# A nanobody against a Schlafen AlbA-2 domain

Let's begin with a histidine. It sits in a loop of our target, and its ring can donate a hydrogen bond, accept one, or offer a flat face to a neighbor. The target is a Schlafen AlbA-2 domain-containing protein from Candidatus Desantisbacteria, and our binder is a nanobody. Every structure and outcome here comes from computation, with nothing measured by experiment.

Here is the target: MFLLANQEDLEKLLTELKVLSKETEWVEFKVDHYDPQEIGEYISALSNSACLHHKEKGYLVFGIEDKTHNVMGTHIKPKQKKVRGEELEHWLARQLNPRIDFVIHEFPYSGQKKRQSISKTKGLMIAIIRN

And the starting nanobody: QVQLVESGGGLVQPGGSLRLSCAASRSTSSFYYTGWYRQAPGKERESVASHDDEGTALYADSVKGRFTISRDNAKNTVYLQMNSLKPEDTAVYYCTTRSYGERRDSWGQGTQVTVSS

Modelled complex:
């Protein structure tokens, strides 16, 4: 699962995560609007929760409502977002002590992809956190 | 903490339009996130529209093409233009904002929108 690089695999993963009936302690859904420090805190918390529940991975998903599971998309742009001049993903990796392995994927999400509906495609961010 | 006051709600017929305003007590250019949520009776509060500090807007699928978020930093005000209103849009509408370094979103008190014959 650490090698989920293509859009179809990420969409399948998201569908599986959404089927969870309630917020699961190793899966966190957020819509948007967190600063980098809070993102790091969530990664650390999800790593710990996955370990406690004997899961190999934790998941942090931005762009989905936590209670309704409505897909809203996110403004977080991990490859463009800077923290004091440093790219967000790199900054997060440096800040986590002890080190936590994670991969951030940014991917477009749509129930059905259409050429004219590129504006209907929602950008999601998922951090896959390896315990 | 910033104070937010929504206005512009009311009763409107299906197909009608309303413009909601959210006046902020602080410069809206300092927010990295501004958004509109709504809550209908008996339902969870849901995101409707949002705006980042670069001017990019996101919309819930249920309102896309009908609603437009905008802001006027000179007036410290965020707007939601609502067109082609449907009875399903009936809800209390809240504006919300977030600045860097804040741990909590700021929320307004809400404004009622009722779409009914």
């Amino acid at each position: 699962m650490f090698l989920l690089a293509n859009q179809e695999d990420l969409e399948k993963l998201l569908t599986e995560l959404k089927v969870l009936s309630k917020e699961t302690e190793w899966v966190e859904f957020k819509v948007d609007h967190y600063d980098p420090q809070e993102i790091g805190e969530y990664i650390s918390a999800l790593s710990n929760s996955a370990c406690l529940h004997h899961k190999e991975k934790g998941y942090l998903v931005f762009g989905i409502e936590d209670k309704t599971h409505n897909v809203m998309g996110t403004h977080i742009k991990p490859k463009q977002k800077k923290v004091r001049g440093e790219e967000l993903e790199h900054w997060l990796a440096r800040q986590l002590n002890p080190r936590i392995d994670f991969v951030i994927h940014e991917f477009p999400y749509s129930g059905q992809k259409k050429r004219q509906s590129i504006s209907k495609t929602k950008g999601l961010m998922i951090a896959i956190i390896r315990n | 903490q910033v104070q937010l006051v929504e206005s512009g709600g009311g009763l409107v017929q299906p197909g009608g339009s309303l413009r909601l305003s959210c006046a902020a007590s602080r410069s809206t250019s300092s927010f990295y996130y501004t958004g509109w949520y709504r809550q209908a009776p008996g339902k969870e509060r849901e995101s409707v529209a949002s705006h980042d500090d670069e001017g990019t807007a996101l919309y819930a699928d249920s309102v896309k093409g009908r609603f437009t978020i905008s802001r006027d930093n000179a007036k410290n005000t965020v707007y939601l233009q609502m067109n082609s209103l449907k009875p399903e849009d009936t809800a209390v509408y809240y504006c919300t904002t977030r600045s860097y370094g804040e741990r909590r979103d700021s929320w307004g008190q809400g404004t009622q929108v009722t779409v009914s014959s």

Numbering runs sequentially along each chain, without an antibody scheme. Our histidine is the target's His75, which faces the binder's CDR2, while the target's His33 faces CDR1 and CDR3. Each trial mutates the binder and is compared with the incumbent, the best design so far.

## Tyr32Leu + Thr34Met + Asp105Glu

In CDR1, Tyr32 rests on the target's His33 and Tyr34 and hydrogen-bonds to their backbone and that of Asp35. Thr34 has no steady contact, and CDR3's Asp105 hydrogen-bonds to the target's His33. Given these mutations, the binder is predicted to bind much worse. No reliable pose emerges. Leucine cannot replace the tyrosine's hydroxyl, but any of the three could be responsible.

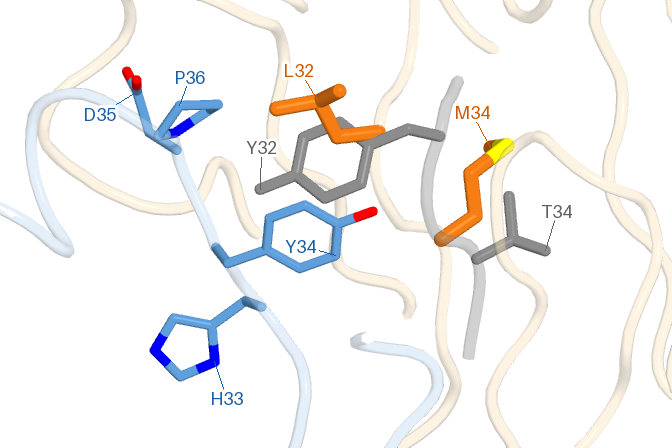
Tyr32Leu and Thr34Met, old side chains in gray and new in orange, with target residues His33 to Pro36 in blue. Throughout, dashed lines are the polar contacts of just the one model drawn; only those that persist from model to model count as bonds in the text.

## Leu58Ala

CDR2's Leu58 lies against the target's Gly73, Thr74 and His75. This variant's predicted grip is far looser than before. The model cannot place it with confidence, which suggests that a methyl group is too small to cover this loop.

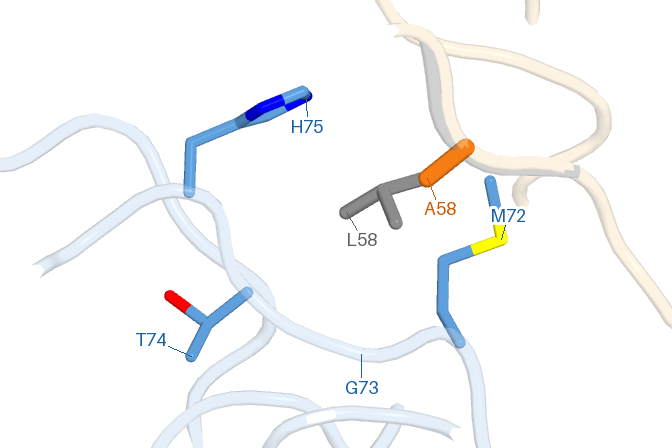
Leu58Ala laid onto the earlier pose, beside target residues Met72 to His75.

## Tyr32Leu + Thr34Ala + Asp52Asn

Along with Tyr32 and its backbone bonds, and Thr34, we change CDR2's Asp52, which hydrogen-bonds to the target's His75. From what the model says, this likely diminishes binding greatly. The pose is again uncertain. Tyr32Leu is a repeat suspect, though never tested alone.

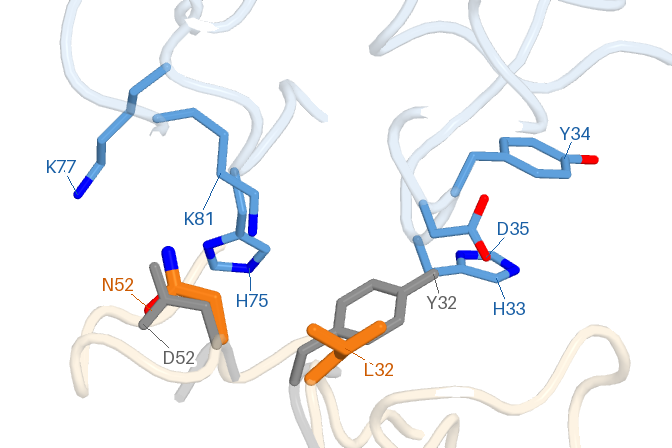
Tyr32Leu and Asp52Asn laid onto the earlier pose, near the target's His33, Tyr34, Asp35 and His75.

## Tyr32Gln + Thr56Glu

Tyr32 reaches the target's His33 to Asp35, while CDR2's Thr56 simply leans on its His75. For this pair, predicted binding improves, and we have a new incumbent.

Gln32 holds no steady contact, but Glu56 hydrogen-bonds to the target's His75 and forms a salt bridge with its Lys77. The binder's Arg103 adds bridges to the target's Asp35 and Glu38, while Asp105 loses its hydrogen bond. An acid reaching a lysine is a plausible source of the gain, although the mutations are not separated.

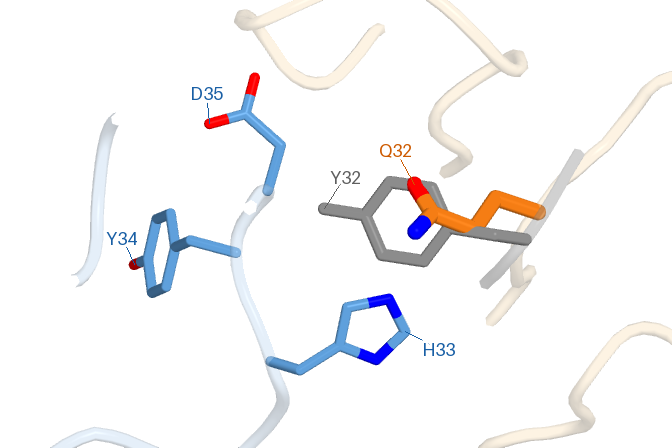
Tyr32Gln beside the target's His33, Tyr34 and Asp35.

## Tyr33Ser

The binder's Tyr33, in CDR1, now only grazes the target's His33. If I had to sum up the prediction in two words, they'd be "much better". This becomes the incumbent.

Ser33 hydrogen-bonds to the target's Asp32 and His33, adds a bond from its own backbone, and touches His75. The binder's Gln32 finds the backbone of the target's Tyr34, and Asp105 regains its bond, though Asp52 loses one and Arg103 gives up a bridge. A small hydroxyl side chain probably lets CDR1 settle closer than a bulky ring does.

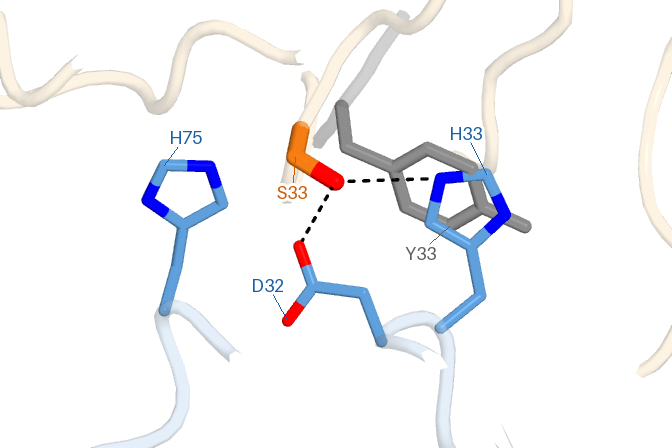
Tyr33Ser among the target's Asp32, His33 and His75.

## Ser33Thr + Thr97Val

Ser33 holds that network, and CDR3's Thr97 brushes the target's His33. With these mutations, the binder is predicted to bind worse. Thr33 only skims the target's Asp32 and His75, and Val97 makes no lasting contact. Threonine's extra methyl may crowd the spot, though the valine could contribute.

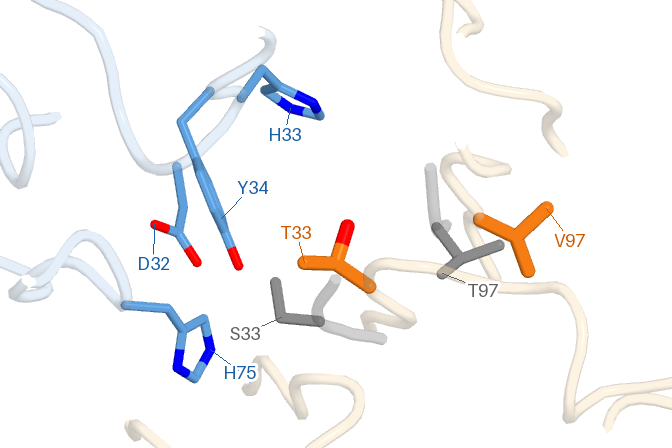
Ser33Thr and Thr97Val near the target's Asp32, His33, Tyr34 and His75.

## Ser33Gly + Ser50Tyr + Arg103Ser

Besides Ser33, we change CDR2's Ser50, bonded to the target's His75, and CDR3's Arg103, bridging to its Asp35 and Glu41. The modelled grip is much looser than the incumbent's. No convincing pose remains, perhaps because three polar attachments are disturbed at once.

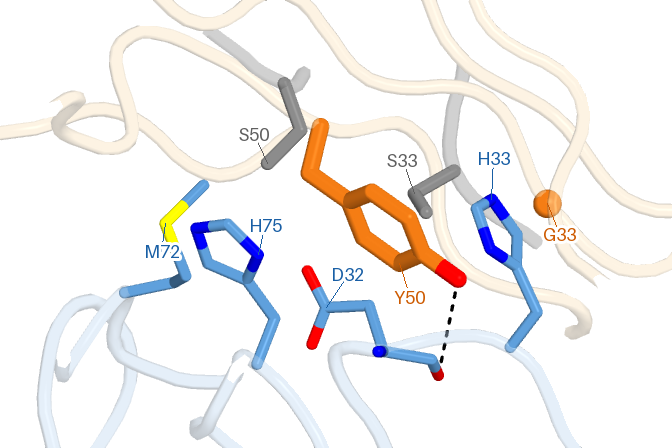
Ser50Tyr and Ser33Gly with the target's Asp32, His33, Met72 and His75.

## Ser33Gly

Now only Ser33 changes, the partner of the target's Asp32 and His33. The model says this likely weakens binding sharply. Gly33 hardly reaches the target's His33, and the binder's Arg103 loses its bridge to the target's Asp35. So smallness alone is insufficient: the hydroxyl seems to matter, and glycine may also loosen the loop.

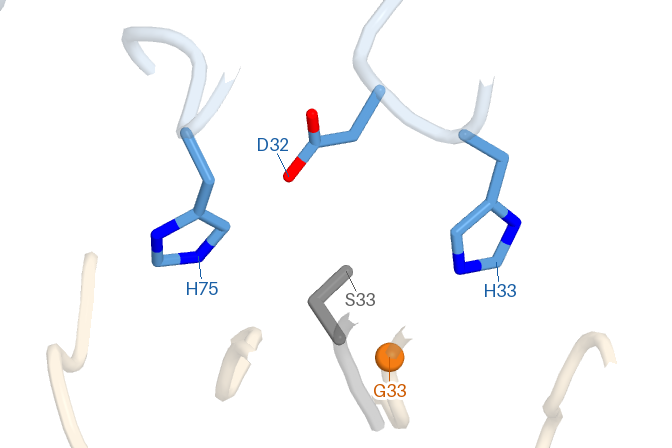
Ser33Gly beside the target's Asp32, His33 and His75.

## Arg98Asn

CDR3's Arg98 rests on the target's His33 and pairs with Glu38 on a target helix. The predicted consequence is that binding worsens greatly. The model finds no dependable pose. Asparagine is short and neutral, so it presumably supplies neither the reach nor the charge.

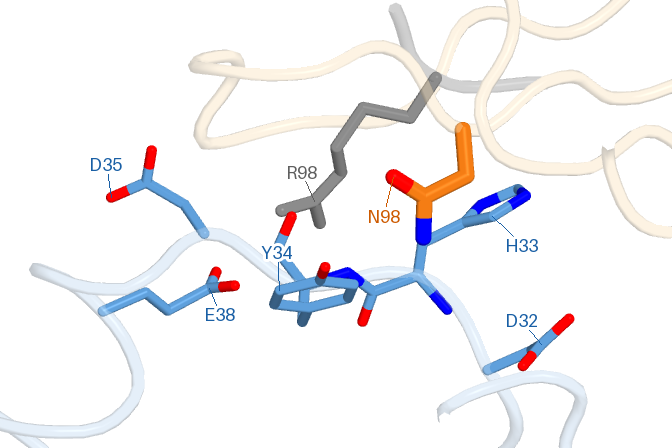
Arg98Asn laid onto the earlier pose, near the target's His33 and Glu38.

## Asp52Arg + Leu58Met + Asp105Glu

Asp52 and Leu58 both touch the target's His75, and Asp105 bonds to its His33. My summary of this prediction is "far worse". Without a trustworthy pose we cannot assign blame, though all three replacements are longer and may overfill their places.

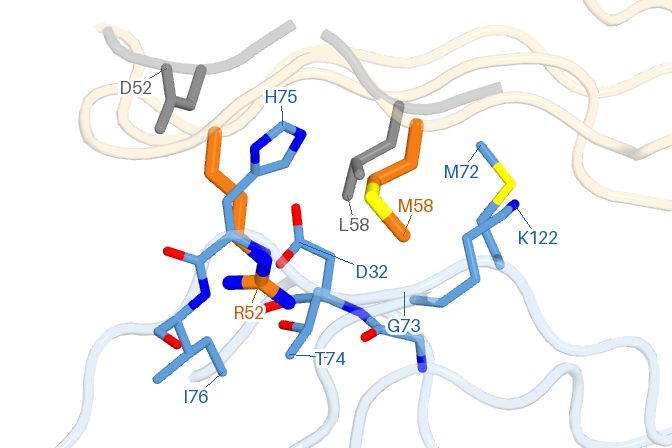
Asp52Arg and Leu58Met laid onto the earlier pose, near the target's Asp32 and Met72 to Ile76.

## Ala57Ser + Arg103Glu

CDR2's Ala57 grazes the target's His75, while Arg103 lies among its acidic Asp35, Glu38 and Glu41. Given this pair, the binder is expected to bind far worse. It docks differently, with Glu103 against the target's Val83 and bridging to Arg84, and Ser57 out of steady contact. Repulsion from the acidic patch is the likely explanation, and a new salt bridge elsewhere does not compensate.

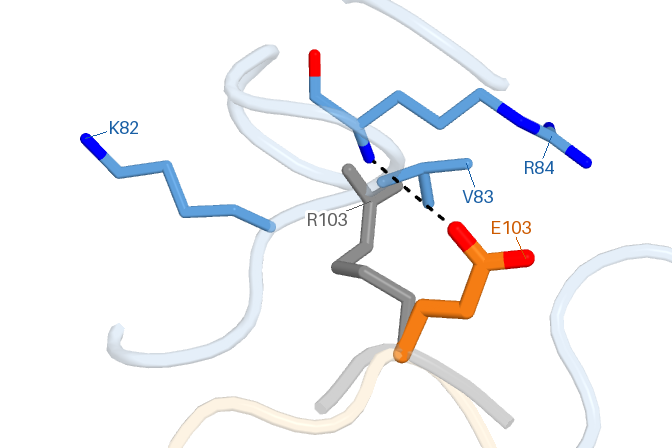
Arg103Glu, with the old binder laid onto the new pose, near the target's Lys82, Val83 and Arg84.

## Leu58Ile + Tyr59Asn + Thr97Gln

Leu58 covers the target's Gly73 to His75, neighboring Tyr59 bonds through its backbone to the target's Lys122, and Thr97 skims the target's His33. The expected grip is far looser. No pose stands out. Isoleucine branches nearer the backbone and may fit poorly, but it is one of three suspects.

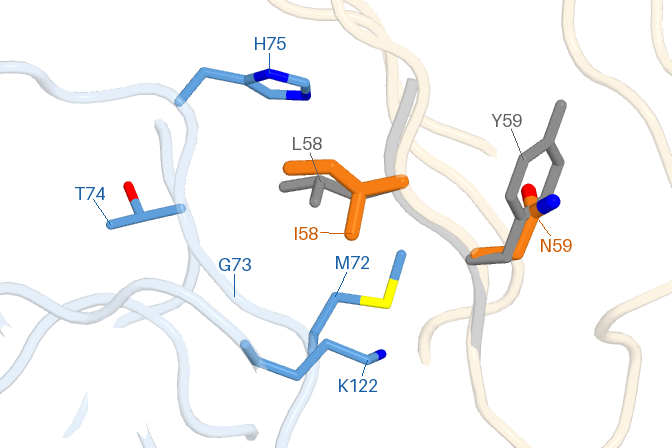
Leu58Ile and Tyr59Asn laid onto the earlier pose, by the target's Met72 to His75 and Lys122.

## Ser33Gly + Glu56Ser + Ala57Gly

Ser33, Glu56 and, faintly, Ala57 all touch the target's His75, and Glu56 also pairs with its Lys77. According to the model, this likely reduces binding substantially. Gly33 again loses the serine's bonds, Gly57 has no steady contact, and Ser56 keeps only a backbone bond to the target's His75. Ser33Gly was costly by itself, so we cannot price the lost salt bridge.

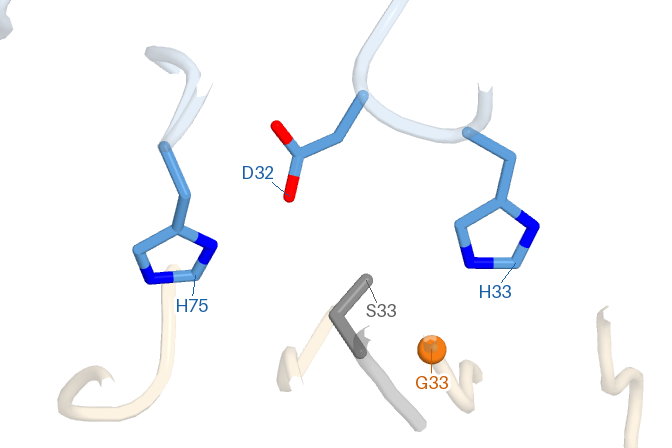
Ser33Gly with the target's Asp32, His33 and His75.

## Gln32Leu + Ser33Tyr

Gln32 bonds to the backbone of the target's Tyr34, and Ser33 to the target's Asp32 and His33. Here, computed binding worsens by a wide margin. Leu32 scarcely touches the target's Tyr34. Tyr33 bonds to the target's His33 but not its Asp32, consistent with serine being the better fit.

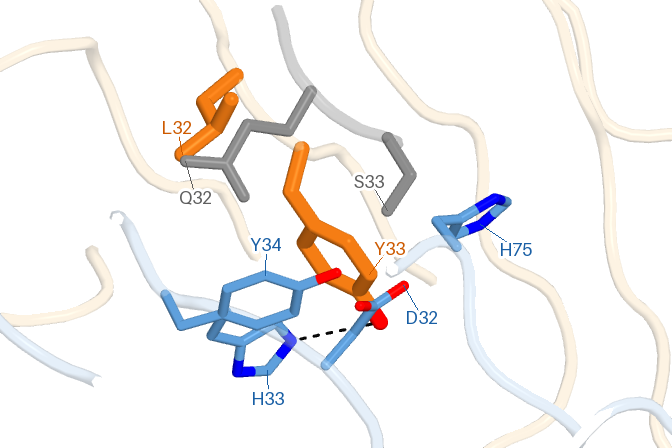
Ser33Tyr and Gln32Leu near the target's Asp32, His33, Tyr34 and His75.

## Thr28Ile + Ser33Tyr + Asp52Asn

CDR1's Thr28 has no steady contact, Ser33 spans both target histidines, and Asp52 leans on the target's His75. I'd sum up the forecast as "much worse". The pose shifts: Asn52 bonds to the target's Asp32, while the binder's Ser50 and Glu56 lose their bonds to His75. Ile28 remains uninvolved. The returning ring may be displacing the binder, though it does not arrive alone.

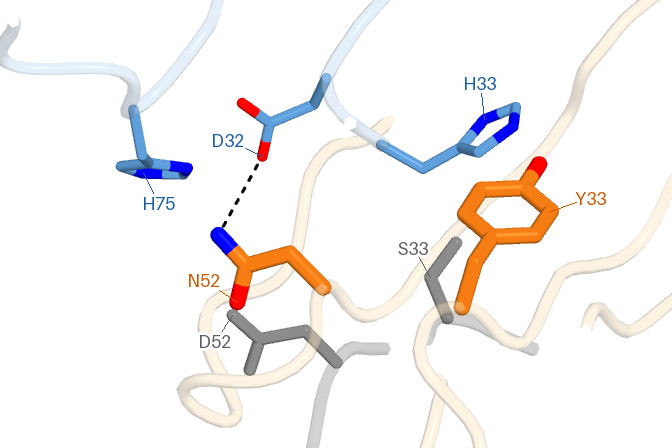
Ser33Tyr and Asp52Asn, with the old binder laid onto the new pose, by the target's Asp32, His33 and His75.

## Thr34Met + Glu54Gln + Ser99Leu

These residues sit in CDR1, CDR2 and CDR3 respectively, and none touches the target steadily. Given all three mutations, the binder is predicted to bind better, making this the incumbent. The replacements make no steady contacts either, so the interface does not explain the gain. An effect on loop shape is possible, but that is a guess.

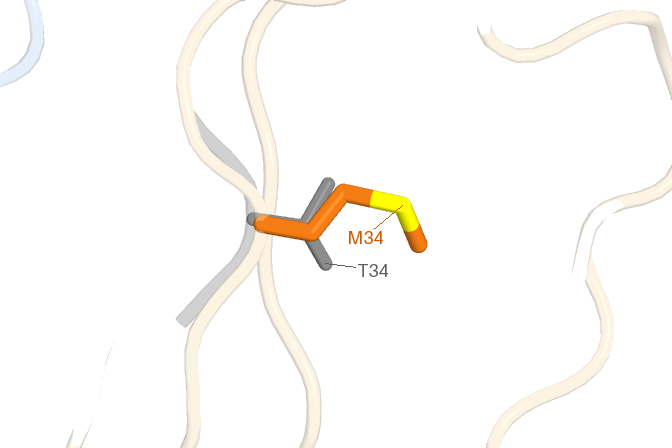
Thr34Met, with no target residue close enough to be drawn.

## Gln32Leu + Leu58Ile + Thr96Gln

Gln32 lies against the target's His33 and Tyr34, Leu58 against its Gly73 to His75, and CDR3's Thr96 just reaches its His33. The predicted grip is much looser than before. The model settles on no pose. Leu32 and Ile58 have each appeared only in losing combinations, which is suggestive without isolating either.

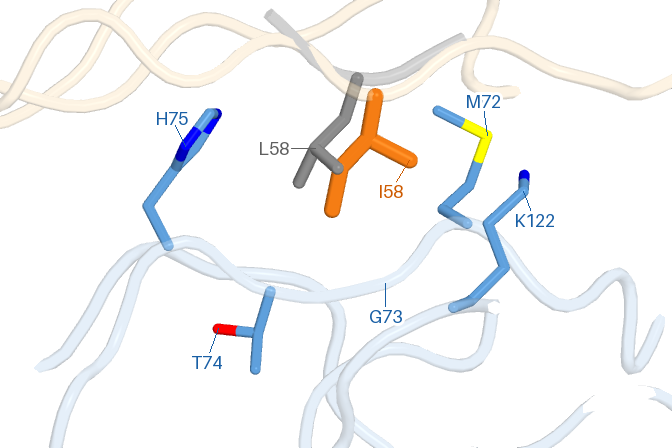
Leu58Ile laid onto the earlier pose, beside the target's Met72 to His75 and Lys122.

## Tyr59Ile + Thr97Gln + Arg98Tyr

Tyr59 bonds to the target's Lys122, Thr97 brushes its His33, and Arg98 pairs with its Glu38. From what the model says, this likely diminishes binding considerably. Ile59 keeps the backbone bond, and Gln97 has no steady contact. Tyr98 rests on the target's His33 and Tyr34 without a salt bridge, and the binder's Ser33 loses much of its network. As with asparagine, the missing positive charge is a plausible cause.

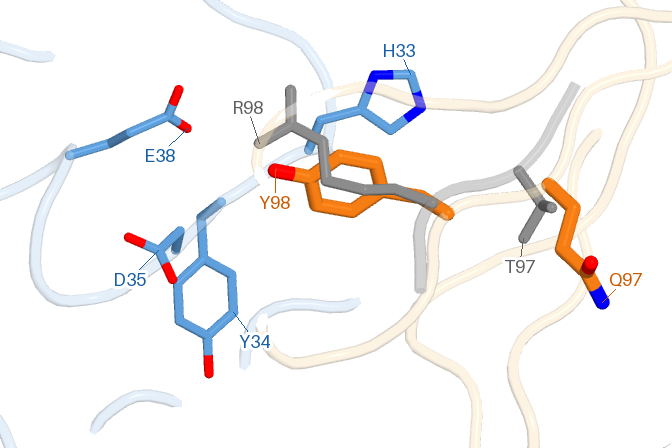
Arg98Tyr and Thr97Gln near the target's His33, Tyr34, Asp35 and Glu38.

## What this target wants

The best design carries Tyr32Gln + Tyr33Ser + Thr34Met + Glu54Gln + Thr56Glu + Ser99Leu. It is predicted to bind far better than the start, with a confidently modelled interface.

Its sequence is: QVQLVESGGGLVQPGGSLRLSCAASRSTSSFQSMGWYRQAPGKERESVASHDDQGEALYADSVKGRFTISRDNAKNTVYLQMNSLKPEDTAVYYCTTRLYGERRDSWGQGTQVTVSS

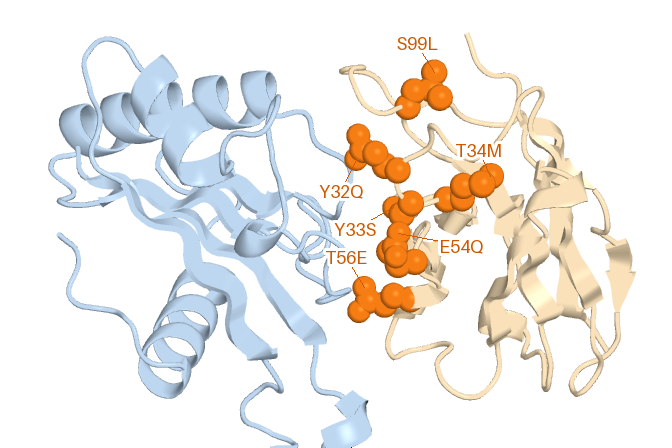
The final complex, with the target in pale blue, the binder in pale orange, and side chains that differ from the start as orange spheres.

The predictions favor a binder that holds both target histidines and answers the charges around them. Single mutations give the firmest guidance: serine at binder position 33 for the target's Asp32 and His33, leucine at 58 over its Gly73 to His75, and arginine at 98 for its Glu38.

With less direct evidence, they favor the binder's Glu56 facing the target's Lys77, Arg103 facing the acidic patch, and a polar Gln32 by the backbone of the target's Tyr34. The binder's Ser50 and Asp52 meet the target's His75, and Asp105 meets its His33. Framework contacts, including the binder's Asp61 with the target's Lys122, persist but go untested.

The predictions argue against a ring or glycine at binder position 33, shrinking Leu58, and removing or reversing CDR3's positive charges. Leucine at 32 and isoleucine at 58 also deserve caution.